# Minibinder design review: a YbhB/YbcL family protein

The target is a YbhB/YbcL family Raf kinase inhibitor-like protein. The site consists mostly of loops rich in proline, glycine and arginine, together with a tryptophan on a strand and a short stretch of helix.

Target sequence: MRSRRQQHRASRRSHACVWQALPVAGLLVASQSLAQAGDAGVSTASPAHSGASGTFELHSVALRPSHDVPHAQVYNKGGCSGSNHSPDLSWRNAPPGTKGFAVTVFDPDAPGRGWWHWAVASIPVNVHQLPANASASGFLKSIGAIEARNDYGDDGYGGPCPPAGSAHRYIVTVWALRTQDLRLAAGRPAAMFEHEISVAALAAARIIVTYTR

Starting minibinder, 65 residues in three helices: DDGDTPADREHFKMQVHAIMTWGDEAEYIYQFYLSEMNEEDQRKLRKYYAKYGDKERREFERARQ

Initially, binder helix 1 runs along target Pro111, Trp115, Tyr152 and Arg149. Helix 2 reaches target Asp151, Ala191, Met192 and Arg113, while the following loop and helix 3 meet target Gly112.

All structures and outcomes are computed rather than measured, with the effect of each change inferred from a predicted interface. Substitutions are made in the binder, and each design is compared with the reference, the best design up to that point.

## 1. p.Ala18Leu

With p.Ala18Leu in helix 1, the design scores below the starting reference. Binder Ala18 rests its methyl group against target Tyr152, whereas the leucine variant has no reliable predicted placement. The helix may approach the target too closely here to fit a longer side chain.

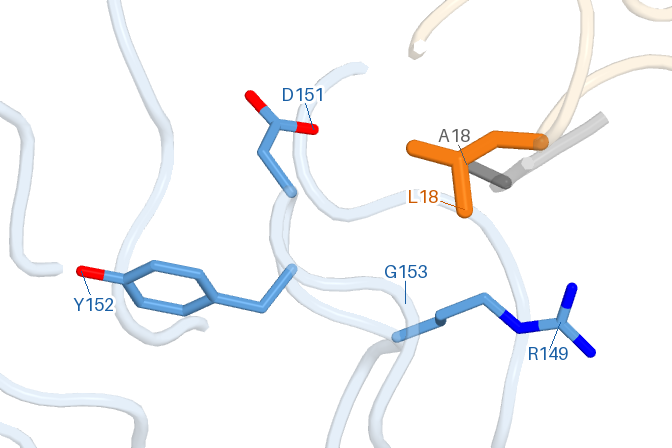
Binder p.Ala18Leu, with the old side chain gray, the new one orange, and target Arg149, Asp151, Tyr152 and Gly153 blue. In every panel, a dashed line is a polar contact in that particular model; the description keeps to bonds found in a majority of the models.

## 2. p.Glu36Asn and p.Ala63Arg

Together, p.Glu36Asn and p.Ala63Arg give a predicted loss. Binder Glu36, in helix 2, lies against target Val24 and Arg113, while binder Ala63, in helix 3, has no consistent partner. The variant's pose is uncertain. A shorter, neutral side chain beside the arginine could be responsible, but the substitutions are not separated.

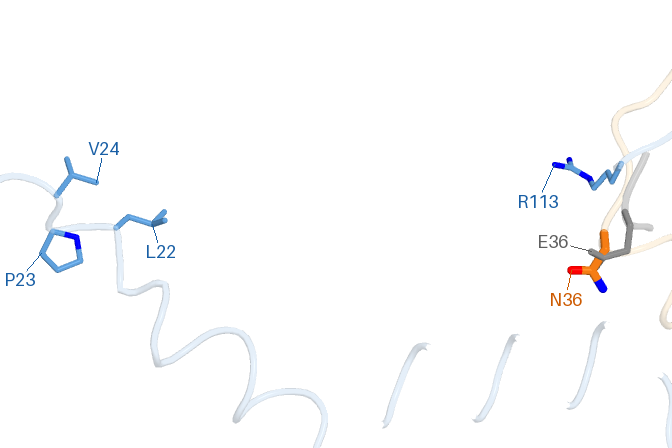
Binder p.Glu36Asn beside target Val24 and Arg113.

## 3. p.Asp41Tyr and p.Ala63Gln

The helix 3 pair p.Asp41Tyr and p.Ala63Gln comes out behind in the prediction. Binder Asp41 sits against target Gly112 and hydrogen-bonds to its backbone, whereas position 63 makes no regular contact. A bulky ring may fit poorly against this loop, though the variant cannot be placed well enough to tell.

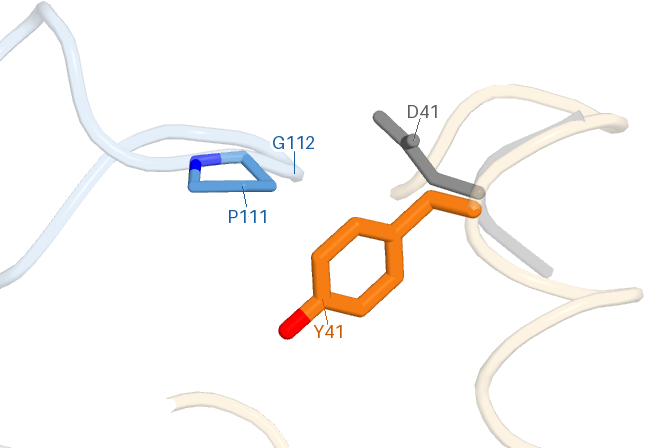
Binder p.Asp41Tyr, overlaid on the reference pose, near target Pro111 and Gly112.

## 4. p.Thr21Ser and p.Glu36Gln

Combining p.Thr21Ser with p.Glu36Gln is expected to reduce affinity. Binder Thr21, in helix 1, hydrogen-bonds to target Arg149 through both backbone and side chain. Serine keeps the hydroxyl but lacks the methyl that may orient it. Glutamine keeps the length of binder Glu36 but removes its charge beside target Arg113. No dependable complex emerges, and neither change can be singled out.

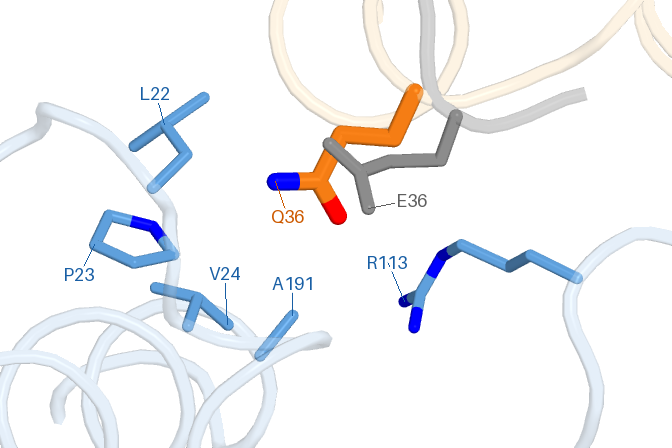
Binder p.Glu36Gln with target Val24, Arg113 and Ala191.

## 5. p.Asp24Glu and p.Phe32Ser

The design carrying p.Asp24Glu and p.Phe32Ser is predicted to bind worse. Binder Asp24 is a loop residue without a stable contact, but Phe32, in helix 2, covers target Ala191 and Met192. The variant's position is unresolved. Trading that nonpolar cover for a small hydroxyl group seems the likelier cause.

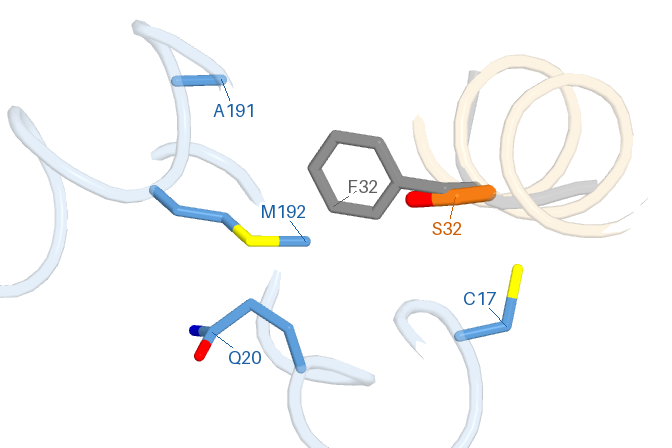
Binder p.Phe32Ser, superimposed on the reference pose, facing target Ala191 and Met192.

## 6. p.His11Arg and p.Ala18Ser

A predicted loss follows p.His11Arg and p.Ala18Ser, both in helix 1. Binder His11 fits against target Pro111 and Trp115 and hydrogen-bonds to the proline's backbone. A flexible arginine may not reproduce the ring's fit, and serine adds polarity beside target Tyr152. Either could matter, and the modelled complex is too uncertain to distinguish them.

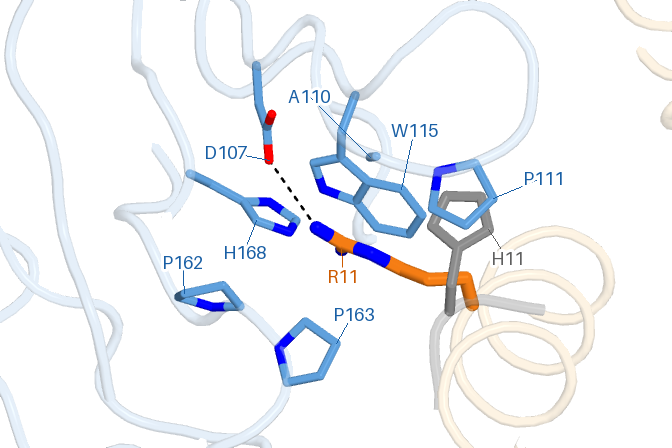
Binder p.His11Arg among target Ala110, Pro111, Trp115 and Pro163.

## 7. p.Glu36Gln and p.Met37Glu

With p.Glu36Gln and p.Met37Glu, the design scores far above the reference. Binder Gln36 gives up target Val24 but hydrogen-bonds to target Arg113 through both backbone and side chain. In the adjoining loop, binder Met37 touches only target Gly112, whereas Glu37 also lies against Arg113 and hydrogen-bonds to its backbone.

The binder shifts: its Phe32 gains target Pro189, its Ala7 leaves target Pro163, and its Asp41 loses the hydrogen bond to target Gly112. Closer polar pairing with the arginine's loop plausibly explains the gain. Since p.Glu36Gln also appears in design 4, it does not guarantee improvement. Both substitutions carry forward in the new reference.

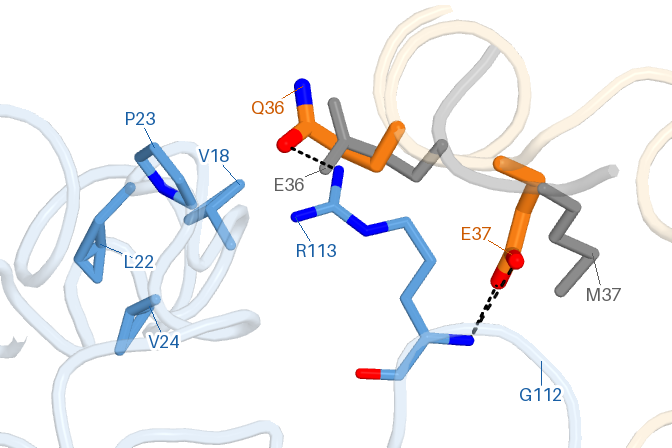
Binder p.Glu36Gln and p.Met37Glu alongside target Val24, Gly112 and Arg113.

## 8. p.Asp8Ala and p.Asp41Thr

Pairing p.Asp8Ala with p.Asp41Thr brings a large predicted loss. Binder Asp8, in helix 1, only grazes target Pro111, and binder Asp41 still rests on target Gly112. The variant has no well-defined docking position. Both changes remove negative charge around the loop bearing target Arg113, which may matter more than these modest contacts suggest.

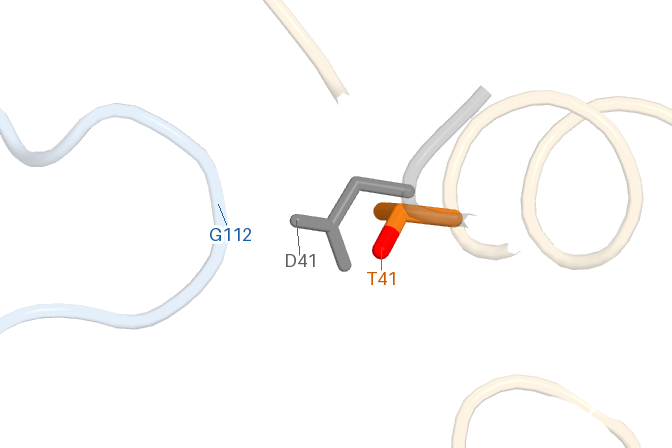
Binder p.Asp41Thr, placed on the reference pose, next to target Gly112.

## 9. p.Glu37Gln and p.Asp41Gln

Introducing p.Glu37Gln and p.Asp41Gln leaves the design far behind in the prediction. In the reference, both binder acids meet target Gly112, and Glu37 also engages target Arg113. The variant's contacts cannot be assigned reliably. Glutamine can still form hydrogen bonds, so lost charge is a reasonable explanation, although the added length at position 41 could contribute.

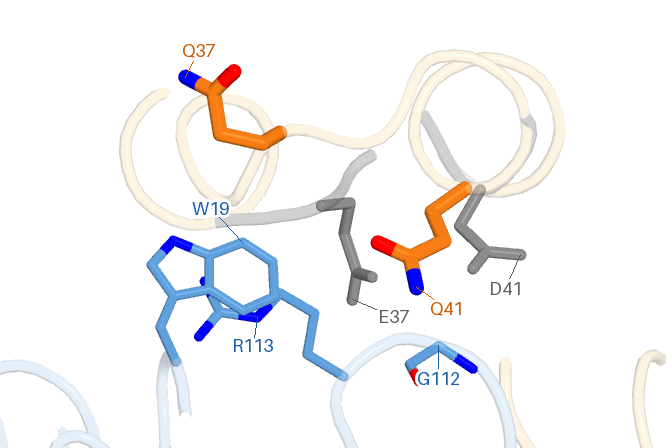
Binder p.Glu37Gln and p.Asp41Gln, overlaid on the reference pose, by target Gly112 and Arg113.

## 10. p.Phe32Val

On its own, p.Phe32Val is expected to reduce affinity sharply. Binder Phe32 spans target Pro189, Ala191 and Met192, while the valine variant yields no trustworthy pose. Valine is nonpolar but short, and less suited to a helix. Together with design 5, this suggests that the patch needs the reach and broad face of a ring.

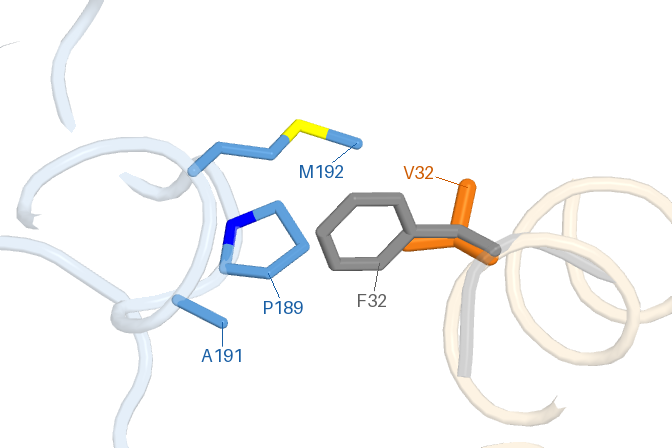
Binder p.Phe32Val, set on the reference pose, opposite target Pro189, Ala191 and Met192.

## 11. p.Ala18Val

The p.Ala18Val design scores far below the reference. Binder Ala18 lies against target Tyr152, and with valine the binder's placement becomes uncertain. As with leucine, crowding is a plausible cause, and branching next to the backbone may also strain helix 1.

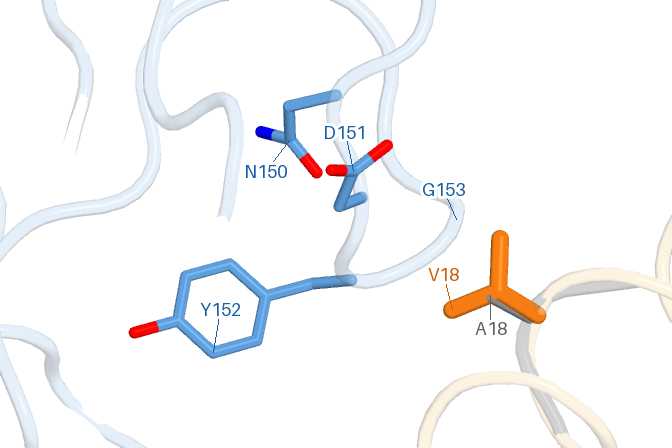
Binder p.Ala18Val, superimposed on the reference pose, near target Tyr152 and Gly153.

## 12. p.Ala18Ile and p.Thr21Ser

With p.Ala18Ile and p.Thr21Ser, the binder is predicted to bind much worse. The original residues meet target Tyr152 and Arg149, respectively, and no clear arrangement emerges for their replacements. The result fits limited room at binder position 18, but p.Thr21Ser also features in design 4 and may share the cost.

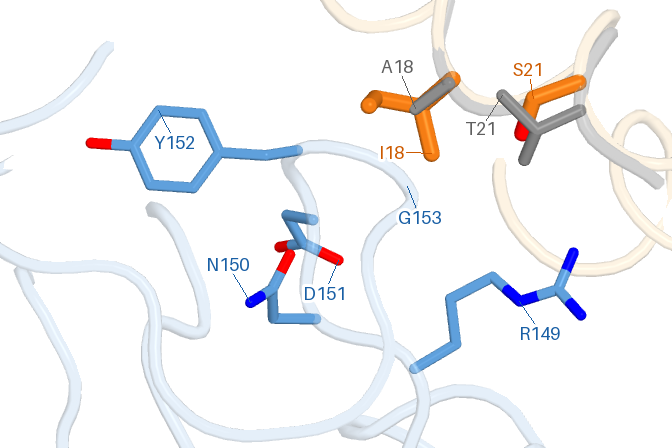
Binder p.Ala18Ile and p.Thr21Ser, laid over the reference pose, with target Arg149, Tyr152 and Gly153.

## 13. p.His17Lys and p.Tyr28Thr

The combination of p.His17Lys and p.Tyr28Thr comes out ahead in the prediction. Binder His17, in helix 1, only brushes target Tyr152, and binder Tyr28, in helix 2, makes similarly faint contact with target Met192. Neither replacement has a consistent partner, and the pose shifts. Removing peripheral rings may let the helices settle differently, but the contacts do not explain the gain. This design becomes the reference.

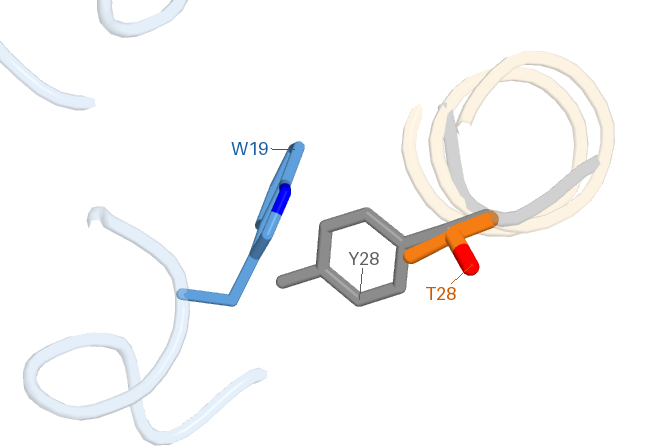
Binder p.Tyr28Thr near target Trp19, with the previous binder overlaid on the new pose.

## 14. p.Glu10Trp

In helix 1, p.Glu10Trp produces a predicted loss. Binder Glu10 touches target Pro163 and forms a salt bridge with target Arg213. Tryptophan instead meets target Gly78 as the binder moves. That new contact apparently does not make up for the lost charge pair and altered pose.

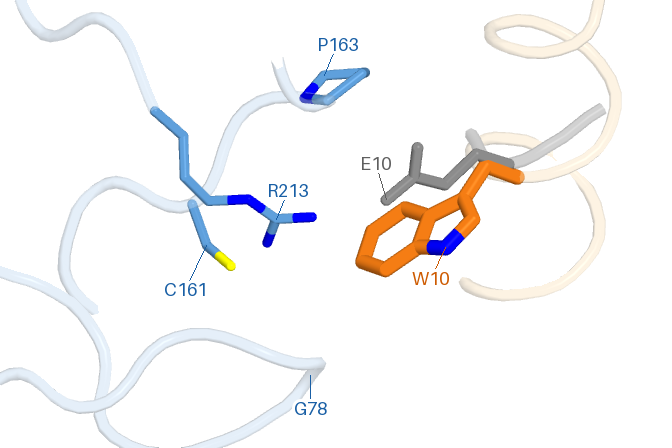
Binder p.Glu10Trp with target Gly78, Pro163 and Arg213.

## 15. p.Phe12Leu and p.Met14Trp

The helix 1 substitutions p.Phe12Leu and p.Met14Trp together score far below the reference. Binder Phe12 only skims target Pro111 and Gly112, whereas binder Met14 nestles against target Trp115 and Tyr152. The variant cannot be positioned with confidence. A rigid indole may not fit where flexible methionine does, though an effect from position 12 remains possible.

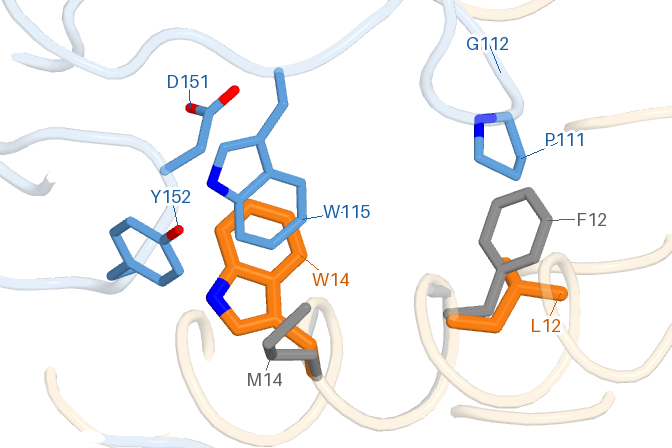
Binder p.Phe12Leu and p.Met14Trp, placed on the reference pose, beside target Pro111, Trp115 and Tyr152.

## 16. p.Trp22Tyr

The single substitution p.Trp22Tyr is expected to enhance affinity. At the end of helix 1, binder Tyr22 keeps tryptophan's contacts with target Arg149 and Pro189. Elsewhere, binder Thr21 gains target Gly153 and binder Ile29 gains target Pro189, while binder Ala18 loses target Tyr152. The smaller ring seems to preserve an aromatic face while letting its neighbours approach the target. It is retained in the new reference.

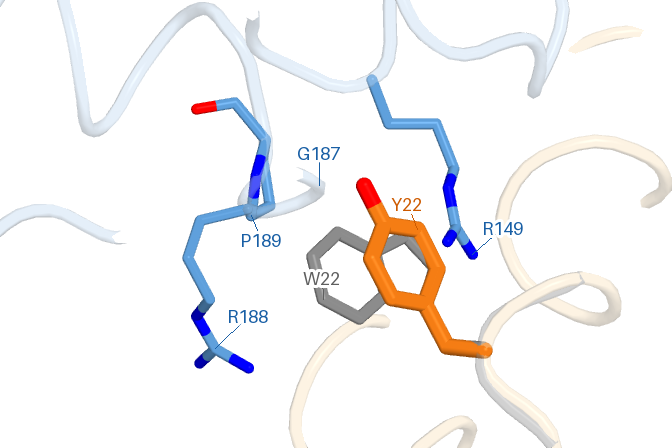
Binder p.Trp22Tyr by target Arg149, Arg188 and Pro189, with the previous binder superimposed on the new pose.

## 17. p.Glu37Arg

A large predicted loss accompanies p.Glu37Arg. Binder Glu37 lies against target Gly112 and Arg113 and hydrogen-bonds to the latter's backbone, whereas Arg37 makes only glancing contact. Binder Tyr33 gains target Pro189, but binder Thr21 loses target Gly153. The missing hydrogen bond and a positive charge beside the target's arginine probably account for the result, consistent with design 9.

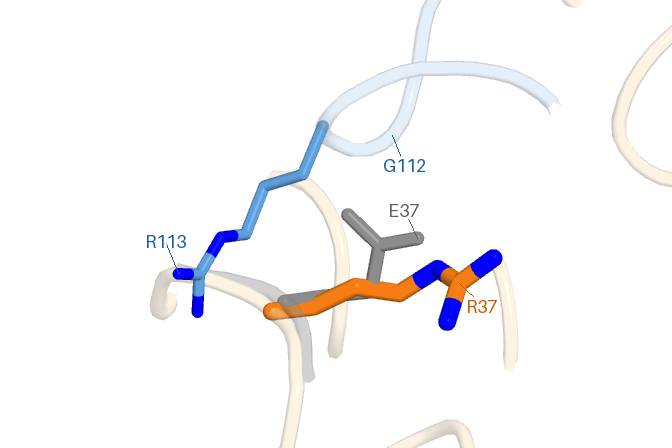
Binder p.Glu37Arg at target Gly112 and Arg113, with the previous binder laid over the new pose.

## The resulting binder

Design 16 is the best overall and scores far above the start. It carries p.His17Lys, p.Trp22Tyr, p.Tyr28Thr, p.Glu36Gln and p.Met37Glu, and its interface is predicted with confidence.

Final sequence: DDGDTPADREHFKMQVKAIMTYGDEAETIYQFYLSQENEEDQRKLRKYYAKYGDKERREFERARQ

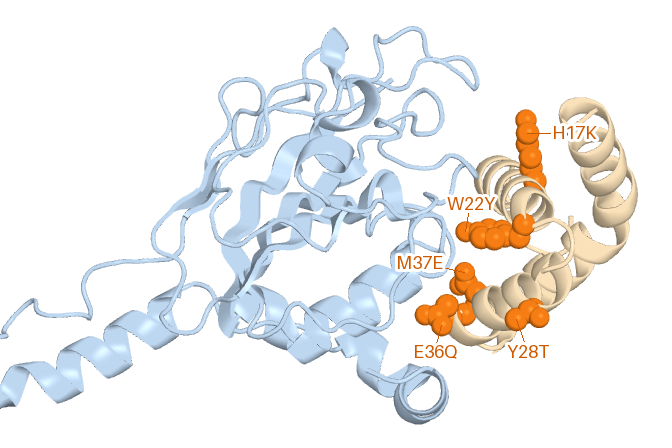
The final complex, with the target pale blue, the binder pale orange, and side chains that differ from the start as orange spheres.

## What the target wants from a binder

At the target's Gly112–Arg113 loop, the predictions favor acidic binder residues. Glu37 has the clearest support and enters alongside Gln36. Every design replacing Asp41 falls behind, although each includes another substitution.

Along helix 1, the favored binder places His11 against target Pro111 and Trp115, flexible Met14 against target Trp115 and Tyr152, and Thr21 within hydrogen-bonding reach of target Arg149. Alanine is preferred at binder position 18, and tyrosine over tryptophan at 22.

On helix 2, the predictions favor aromatic Phe32 across target Pro189, Ala191 and Met192. Binder Glu25 forms a salt bridge with target Arg188, binder Ile29 meets target Pro189, and binder Tyr33 hydrogen-bonds to target Asp151, though these positions are untested.

In the binder, the predictions argue against enlarging Ala18, shrinking Phe32, reversing the charge of Glu37, or putting tryptophan at position 10. Paired substitutions also suggest caution with larger residues at 11 and 14 and with serine at 21.